# Substitutions in a minibinder against polyribonucleotide nucleotidyltransferase

A phenylalanine on a loop of the target lies against side chains from two helices of the starting binder, in a nonpolar patch bordered by charged residues. The target is polyribonucleotide nucleotidyltransferase from Lachnospiraceae, possibly a single domain of it, and the binder has 87 residues. All structures and outcomes here are computed, not measured.

Target sequence: MMDKAVEYIKTIVTDYQEGQIFQGIVVSIKEFGAFIEFAPGKEGMVHISKIARERINRVEDVLTLGDKVTVVCLGKDKMGRMSFSMKDVAQK

Starting binder sequence: SLARKRLLIRKAREMGRLLKEAGVDDEELHEDVPMFANIMERLTSMEDIEMVLHIVADLAENALEALAAKGSKRARRALAKVEKLRQ

Co-folded model of the target and the binder:
């Protein structure tokens, strides 16, 4: 009984799952990818190899700060950061 | 700090060699790892350089884990080496 209540609370505080789709805003651009704010105070990263189906030379050729993008969650990396793909989901 | 940067870049490139040794059949990944290593060479922030090493390690581990799950002992050995390089 107590273990079920603790498990229930953990489920409530778990906000994000692999395969979940978000609308987000580009808040930072690096040579290796972009950081996407998908909820207030919450960010994830899309790697340069996950931005478009075609190979791109630079992130800034495709993305600009403040762009609205659609991302799919790939899960958390080993640093606990959300990892996203743009190429595996339709952009709106 | 330059010595640390060069060490991290060597680690990323070694992960690329381990992917080829293990027989990972993913041309995109074999192109991506050198691309990330070249990005690391241009970066000046150690925080960013370390982040890219972790990106490469995650990509390599994912590919090697998939191959090891199919029974490849080579992939399992390569995976252990990648995990050590990440440290």
């Amino acid at each position: 009984m107590m273990d079920k209540a603790v498990e229930y609370i953990k489920t409530i505080v778990t906000d994000y799952q692999e395969g979940q789709i978000f609308q987000g805003i580009v808040v930072s651009i690096k040579e290796f990818g972009a950081f996407i704010e998908f909820a207030p105070g919450k960010e994830g990263m899309v790697h340069i190899s996950k931005i478009a189906r075609e190979r791109i030379n630079r992130v800034e050729d495709v993305l600009t700060l403040g762009d609205k993008v659609t991302v799919v969650c790939l899960g958390k990396d080993k640093m606990g950061r959300m990892s996203f793909s743009m190429k595996d989901v339709a952009q709106k | 700090s330059l010595a640390r940067k060069r060490l991290l870049i060597r680690k990323a490139r070694e992960m690329g060699r381990l992917l080829k040794e293990a027989g990972v059949d993913d041309e995109e990944l074999h192109e991506d790892v050198p691309m990330f290593a070249n990005i690391m060479e241009r970066l000046t922030s150690m925080e960013d350089i370390e982040m890219v090493l972790h990106i490469v390690a995650d990509l390599a581990e994912n590919a090697l884990e998939a191959l090891a799950a199919k029974g490849s002992k080579r992939a399992r050995r390569a995976l252990a080496k990648v995990e050590k390089l990440r440290q």

The phenylalanine is the target's Phe32. Each trial alters the working design, the best binder so far, and is compared with it. Substitutions are always in the binder, and target residues are identified as such.

## Lysine in place of Arg86

Arg86, on the binder's fourth helix, rests against the target's Lys78 despite their shared positive charge. Lysine is predicted to be tolerated, with no real gain, and is not kept. It makes no steady contact, while the binder's Asp58 gains a hydrogen bond to the backbone of that target lysine. The arginine contact appears dispensable.

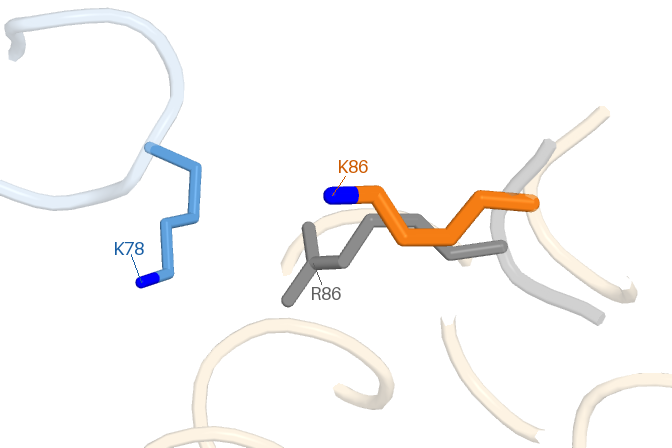
Lysine in place of Arg86 near the target's Lys78, with the old side chain gray, the new one orange and target residues blue. These views use one predicted model apiece and draw its polar contacts as dashes; the text counts only contacts that most of the models share.

## Glutamine in place of Asp32

Asp32, on the second helix, forms a salt bridge with the target's Arg55. The substitution is predicted to be severely damaging, and no reliable bound arrangement emerges. Glutamine is longer and neutral, so the charge, the short reach or both probably matter.

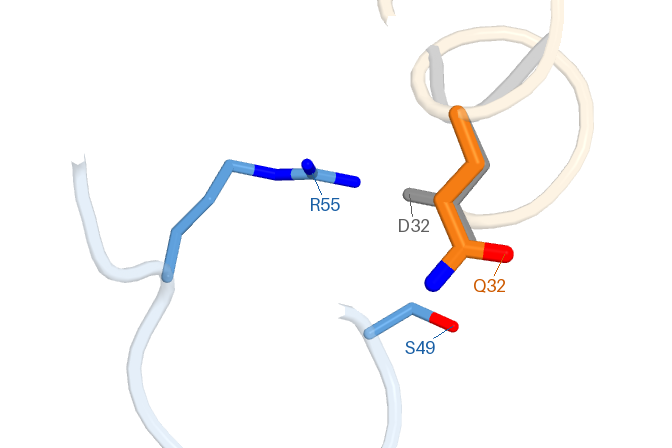
Glutamine in place of Asp32, overlaid on the earlier pose, with the target's Ser49 and Arg55.

## Tyrosine in place of Phe36, isoleucine in place of Arg42

On the second helix, Phe36 lies against the target's Phe32 and Ile48, and Arg42 pairs with the target's Glu31. Together the substitutions are predicted to be highly damaging, leaving the binder's placement uncertain. Isoleucine cannot form the salt bridge, but this trial cannot separate that loss from the tyrosine's effect.

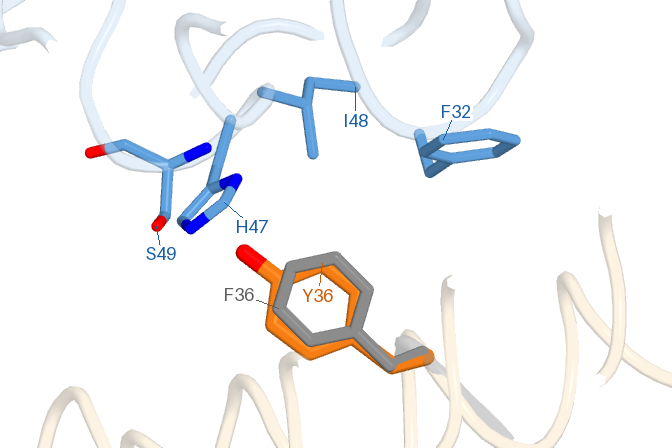
Tyrosine in place of Phe36, overlaid on the earlier pose, with the target's Phe32, His47, Ile48 and Ser49.

## Tyrosine in place of Phe36, lysine in place of Arg77

The same replacement of Phe36, beside the target's Phe32 and Ile48, now accompanies one at Arg77, a fourth-helix residue without steady target contact. This pair is predicted to be advantageous and enters the working design.

Tyr36 keeps contact with the target's Ile48, though not Phe32, and hydrogen bonds to the side chain and backbone of the target's Ser49. Lys77 has no lasting contact. The new hydroxyl is a plausible source of the gain, although it is not isolated, and suspicion for the previous result shifts to the loss of Arg42.

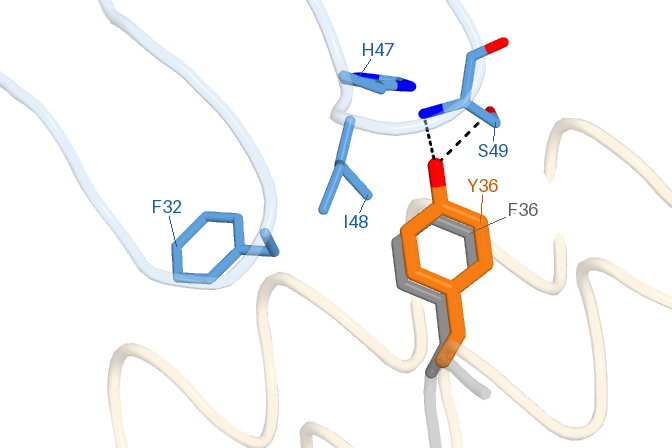
Tyrosine in place of Phe36, with the target's Phe32, His47, Ile48 and Ser49.

## Serine in place of Glu31, valine in place of Asp58

The binder's Glu31, on the second helix, forms another salt bridge with the target's Arg55. Asp58, on the third, sits near the like-charged Asp77 of the target. The combination is predicted to be severely damaging and yields no dependable complex. Serine may be too short to reach the arginine, and valine suits helices poorly; either could contribute.

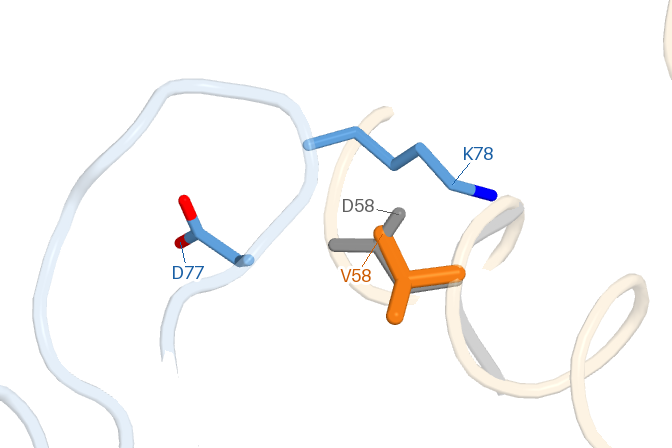
Valine in place of Asp58, overlaid on the earlier pose, with the target's Asp77 and Lys78.

## Glutamine in place of Glu31

This trial changes only the binder's Glu31, the partner of the target's Arg55. Glutamine is predicted to be advantageous and is carried forward. A hydrogen bond replaces the salt bridge. With Asp32 already supplying a negative charge, a neutral group of glutamate's length may serve the arginine without crowding two acids together.

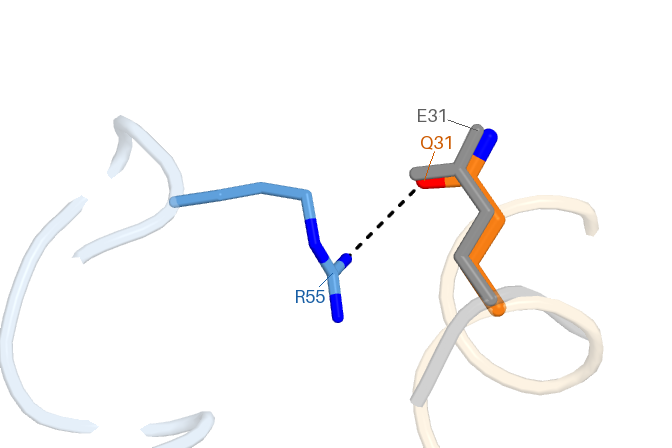
Glutamine in place of Glu31, with the target's Arg55.

## Histidine in place of Arg42, glutamate in place of Asp58

Arg42 bridges to the target's Glu31, and Asp58 neighbors the target's Asp77. Changing both is predicted to be very damaging, and the binder finds no well-defined position. Histidine is shorter than arginine and mostly neutral, while glutamate may carry its charge closer to the target's acid. Their effects are not separable.

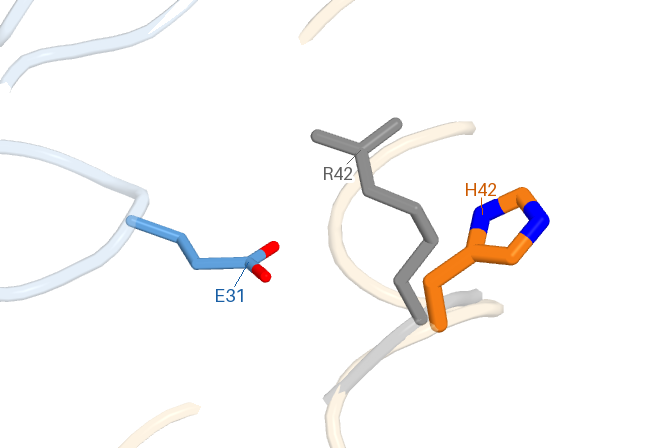
Histidine in place of Arg42, overlaid on the earlier pose, with the target's Glu31.

## Lysine in place of Leu2, aspartate in place of Leu59

Leu2, on the first helix, has no steady target contact, and Leu59, on the third, only grazes the target's Lys50. The pair is predicted to be advantageous, and both join the working design. Neither new residue holds a contact, and Tyr36 loses its hydrogen bond to the backbone of the target's Ser49, so the contacts do not explain the gain.

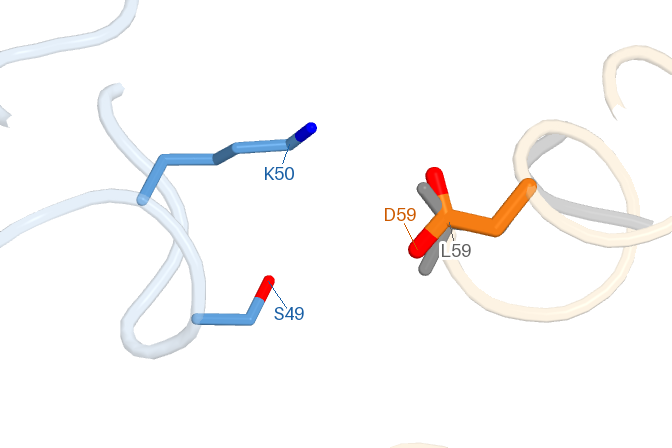
Aspartate in place of Leu59, with the target's Ser49 and Lys50.

## Threonine in place of Ile39, leucine in place of Ile55

Both isoleucines touch the target's Phe32. Ile39, on the second helix, also meets the target's Glu31, and Ile55, on the third, the target's His47. The result is predicted to be severely damaging, with no trustworthy pose. Threonine removes nonpolar surface and leucine moves a branch point, either of which may spoil a close fit.

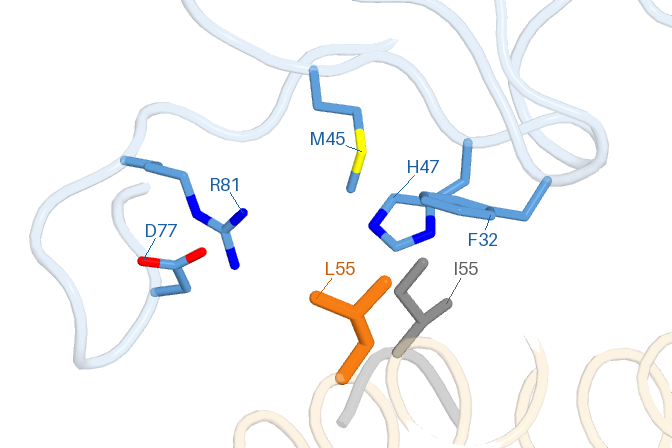
Leucine in place of Ile55, with the target's Phe32, Met45, His47, Asp77 and Arg81.

## Phenylalanine in place of Tyr36, leucine in place of Val82

Tyr36 contacts the target's Ile48 and Ser49, hydrogen bonding to the latter; Val82, on the fourth helix, has no steady target partner. These substitutions are predicted to be highly damaging. Phenylalanine keeps the packing but loses the hydrogen bond, and Leu82 gains no contact. This again suggests a role for the hydroxyl, though leucine could disturb the binder's own fold.

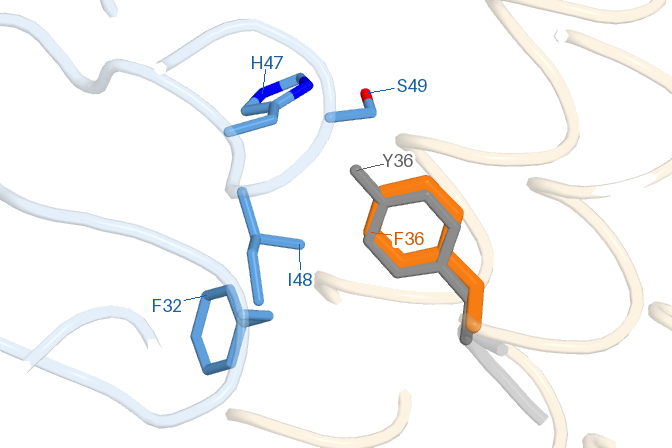
Phenylalanine in place of Tyr36, with the target's Phe32, His47, Ile48 and Ser49.

## Asparagine in place of Arg42, tyrosine in place of Asp58

This trial again alters the salt bridge to the target's Glu31 and the acid beside the target's Asp77. It is predicted to be severely damaging, and the docking becomes uncertain. Asparagine lacks arginine's charge and reach, and tyrosine adds considerable bulk, so there are two possible causes.

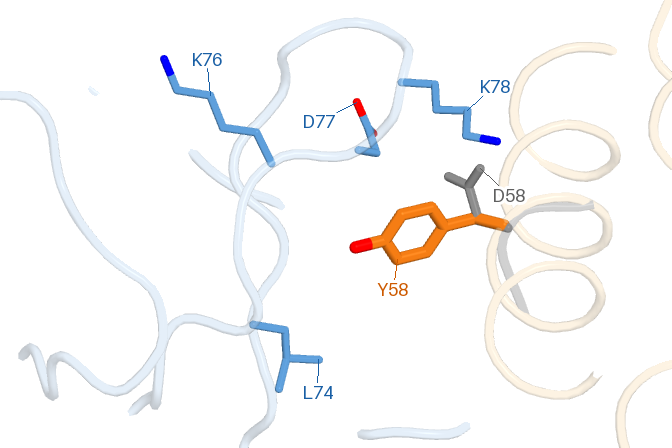
Tyrosine in place of Asp58, overlaid on the earlier pose, with the target's Leu74, Lys76, Asp77 and Lys78.

## Lysine in place of Met35

Met35, on the second helix, rests on the target's Ile48. Lysine alone is predicted to be very damaging, with no reliable complex. It probably brings an unwelcome charge to a nonpolar contact, close to the target's positive Arg55.

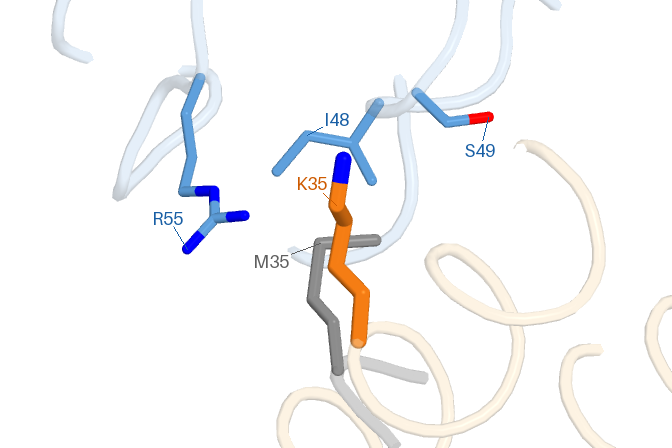
Lysine in place of Met35, with the target's Ile48, Ser49 and Arg55.

## Aspartate in place of Gln31, valine in place of Asp48

Gln31 lies along the target's Arg55 and hydrogen bonds to it. Asp48, on the third helix, pairs with the target's Lys30 and touches its Phe32. The two substitutions are predicted to be severely damaging and leave the pose unresolved. Valine forfeits a salt bridge, while aspartate shortens the reach and restores an acid next to Asp32; both may count.

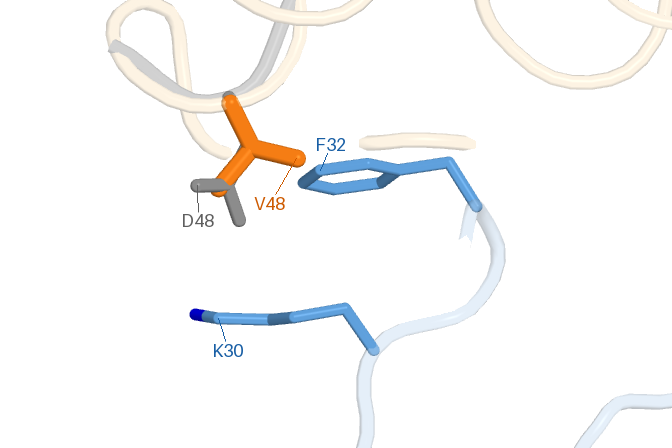
Valine in place of Asp48, overlaid on the earlier pose, with the target's Lys30 and Phe32.

## Threonine in place of Ile55, tyrosine in place of Arg86

Ile55 sits against the target's Phe32 and His47, and Arg86 lies near the target's Lys78. This pair is predicted to be highly damaging. Thr55 hydrogen bonds to the histidine but leaves the phenylalanine, and the binder's Met51 loses the target's Met45. Tyr86 and Asp58 both settle against the target's Lys78. The new contacts apparently fail to repay the lost nonpolar packing.

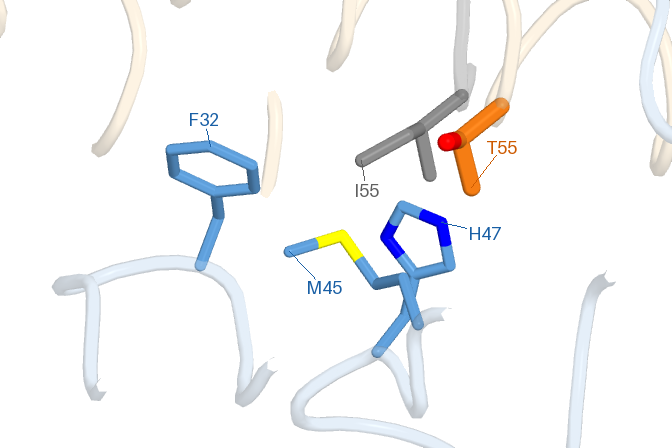
Threonine in place of Ile55, with the target's Phe32, Met45 and His47.

## Glutamine in place of Asp58

Here Asp58, close to the target's Asp77, changes alone. Although it removes a like-charge pairing, the substitution is predicted to be severely damaging. Gln58 only brushes the target's Asp77 and Lys78. Elsewhere, the binder's Leu43 loses the target's Phe32, and its Met51 loses the target's Arg81.

Since glutamate also appears in a damaging variant, aspartate's short length may matter along with any attraction to the target's Lys78. This position could also account for the earlier paired results involving it.

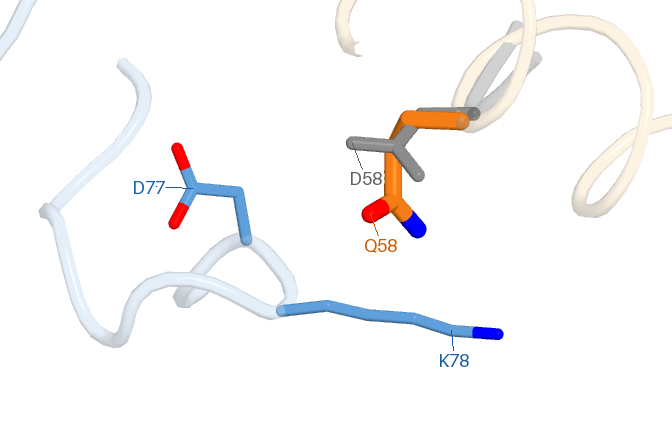
Glutamine in place of Asp58, with the target's Asp77 and Lys78.

## Threonine in place of Tyr36

Tyr36 spans the target's Ile48 and Ser49. Threonine is predicted to be very damaging, and no convincing pose remains. It retains a hydroxyl but probably needs the ring to fill the space and reach the serine.

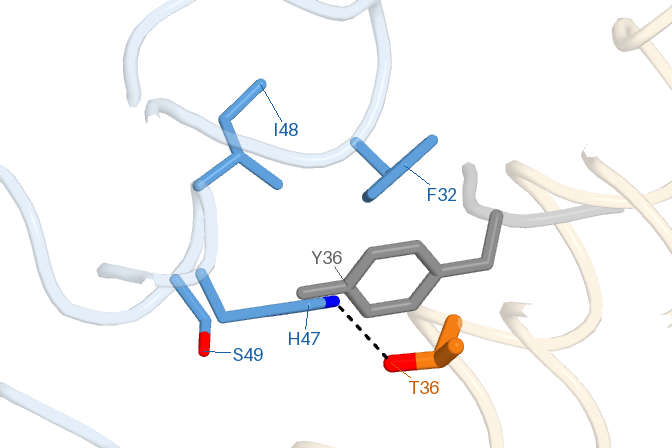
Threonine in place of Tyr36, with the target's Phe32, His47, Ile48 and Ser49.

## Aspartate in place of Gln31, asparagine in place of Ile55

Gln31 engages the target's Arg55, while the binder's Ile55 covers the target's Phe32 and His47. Replacing both is predicted to be severely damaging, with the binder's position undetermined. Asparagine puts a polar group on aromatic surface, but aspartate at position 31, common to two damaging variants, may share the blame.

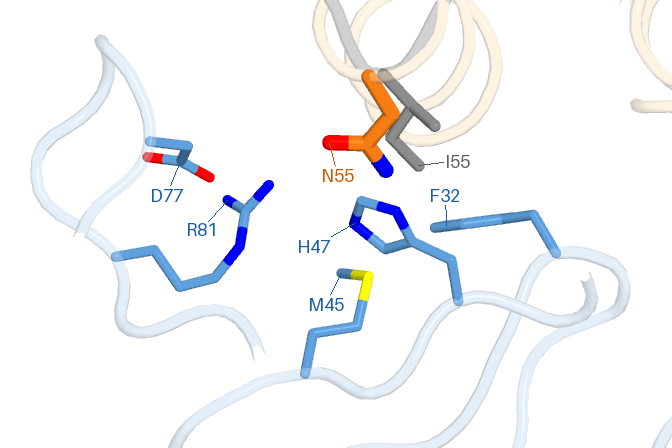
Asparagine in place of Ile55, overlaid on the earlier pose, with the target's Phe32, Met45, His47, Asp77 and Arg81.

## Tyrosine in place of Ile55, glutamate in place of Asp59

Ile55 touches the target's Phe32 and His47, whereas Asp59 holds no contact. The pair is predicted to be damaging. Tyr55 keeps the histidine and hydrogen bonds to the target's Ser49, Glu59 forms a salt bridge with the target's Lys50, and Tyr36 regains its backbone hydrogen bond. Asp58 also moves clear of the target's Asp77.

However, position 55 loses the target's Phe32, and Met51 loses the target's Met45. As with threonine, these losses seem to outweigh added polar bonds.

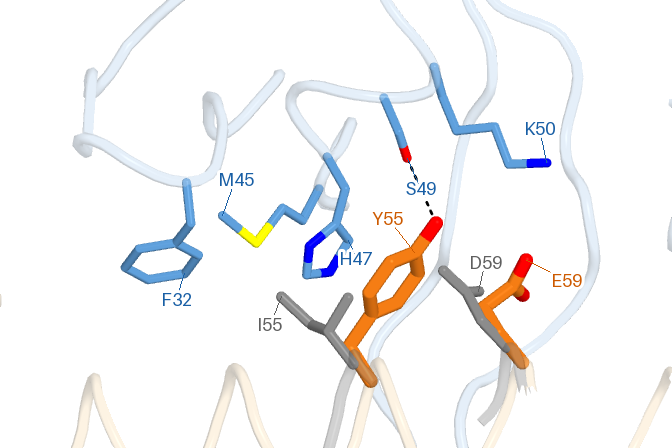
Tyrosine in place of Ile55 and glutamate in place of Asp59, with the target's Phe32, Met45, His47, Ser49 and Lys50.

## Glutamate in place of Leu43

Leu43, in the loop after the second helix, lies against the target's Phe32. Glutamate is predicted to be damaging. It gives up that contact and sits near the target's negative Glu31, while Tyr36 stops packing against the target's Ser49. Repulsion and lost nonpolar cover are the likely causes.

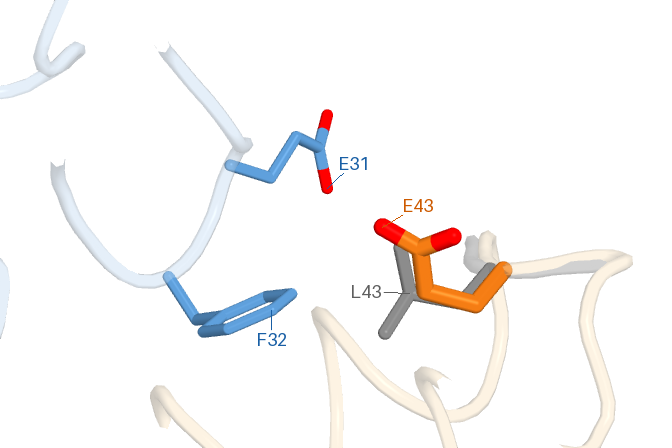
Glutamate in place of Leu43, with the target's Glu31 and Phe32.

## The resulting design

The best design carries lysine in place of Leu2, glutamine in place of Glu31, tyrosine in place of Phe36, aspartate in place of Leu59 and lysine in place of Arg77. It is predicted to be far better than the start, with a confidently modelled interface.

Final binder sequence: SKARKRLLIRKAREMGRLLKEAGVDDEELHQDVPMYANIMERLTSMEDIEMVLHIVADDAENALEALAAKGSKRARKALAKVEKLRQ

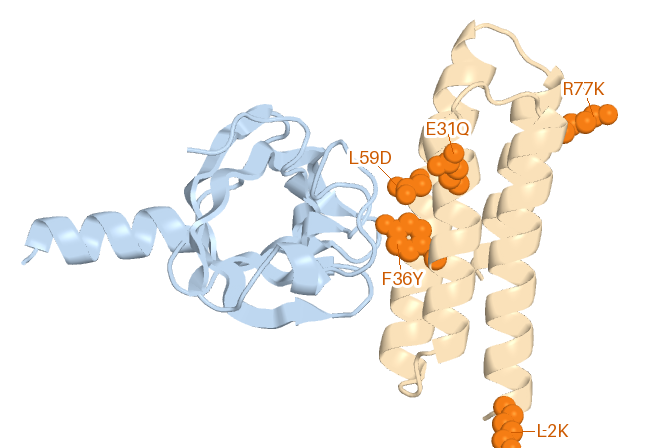
The final complex, with the target pale blue, the binder pale orange and side chains that differ from the start as orange spheres.

## What the target wants from a binder

The predictions favor close nonpolar cover of the target's Phe32, supplied by the binder's Ile39, Leu43, Met51, Val52 and Ile55. Next to the target's Ile48 and Ser49, they favor nonpolar Met35 and Tyr36, which offers both a ring and a hydroxyl.

At the rim, the target's Arg55 is best served by acidic Asp32 together with neutral Gln31. The binder's Arg42 and Asp48 complement the target's Glu31 and Lys30, though both are changed only in pairs. Salt bridges from Glu28 and Glu61 to the target's Lys87 and Lys78 persist but are untested, as is the contact of His54 with the target's Met79.

The predictions disfavor charges at binder positions 35 and 43, a small side chain at 36, and trading the packing of Ile55 for extra polar bonds. They also favor keeping Asp58, even though the charge of the neighboring target aspartate makes it look like a flaw.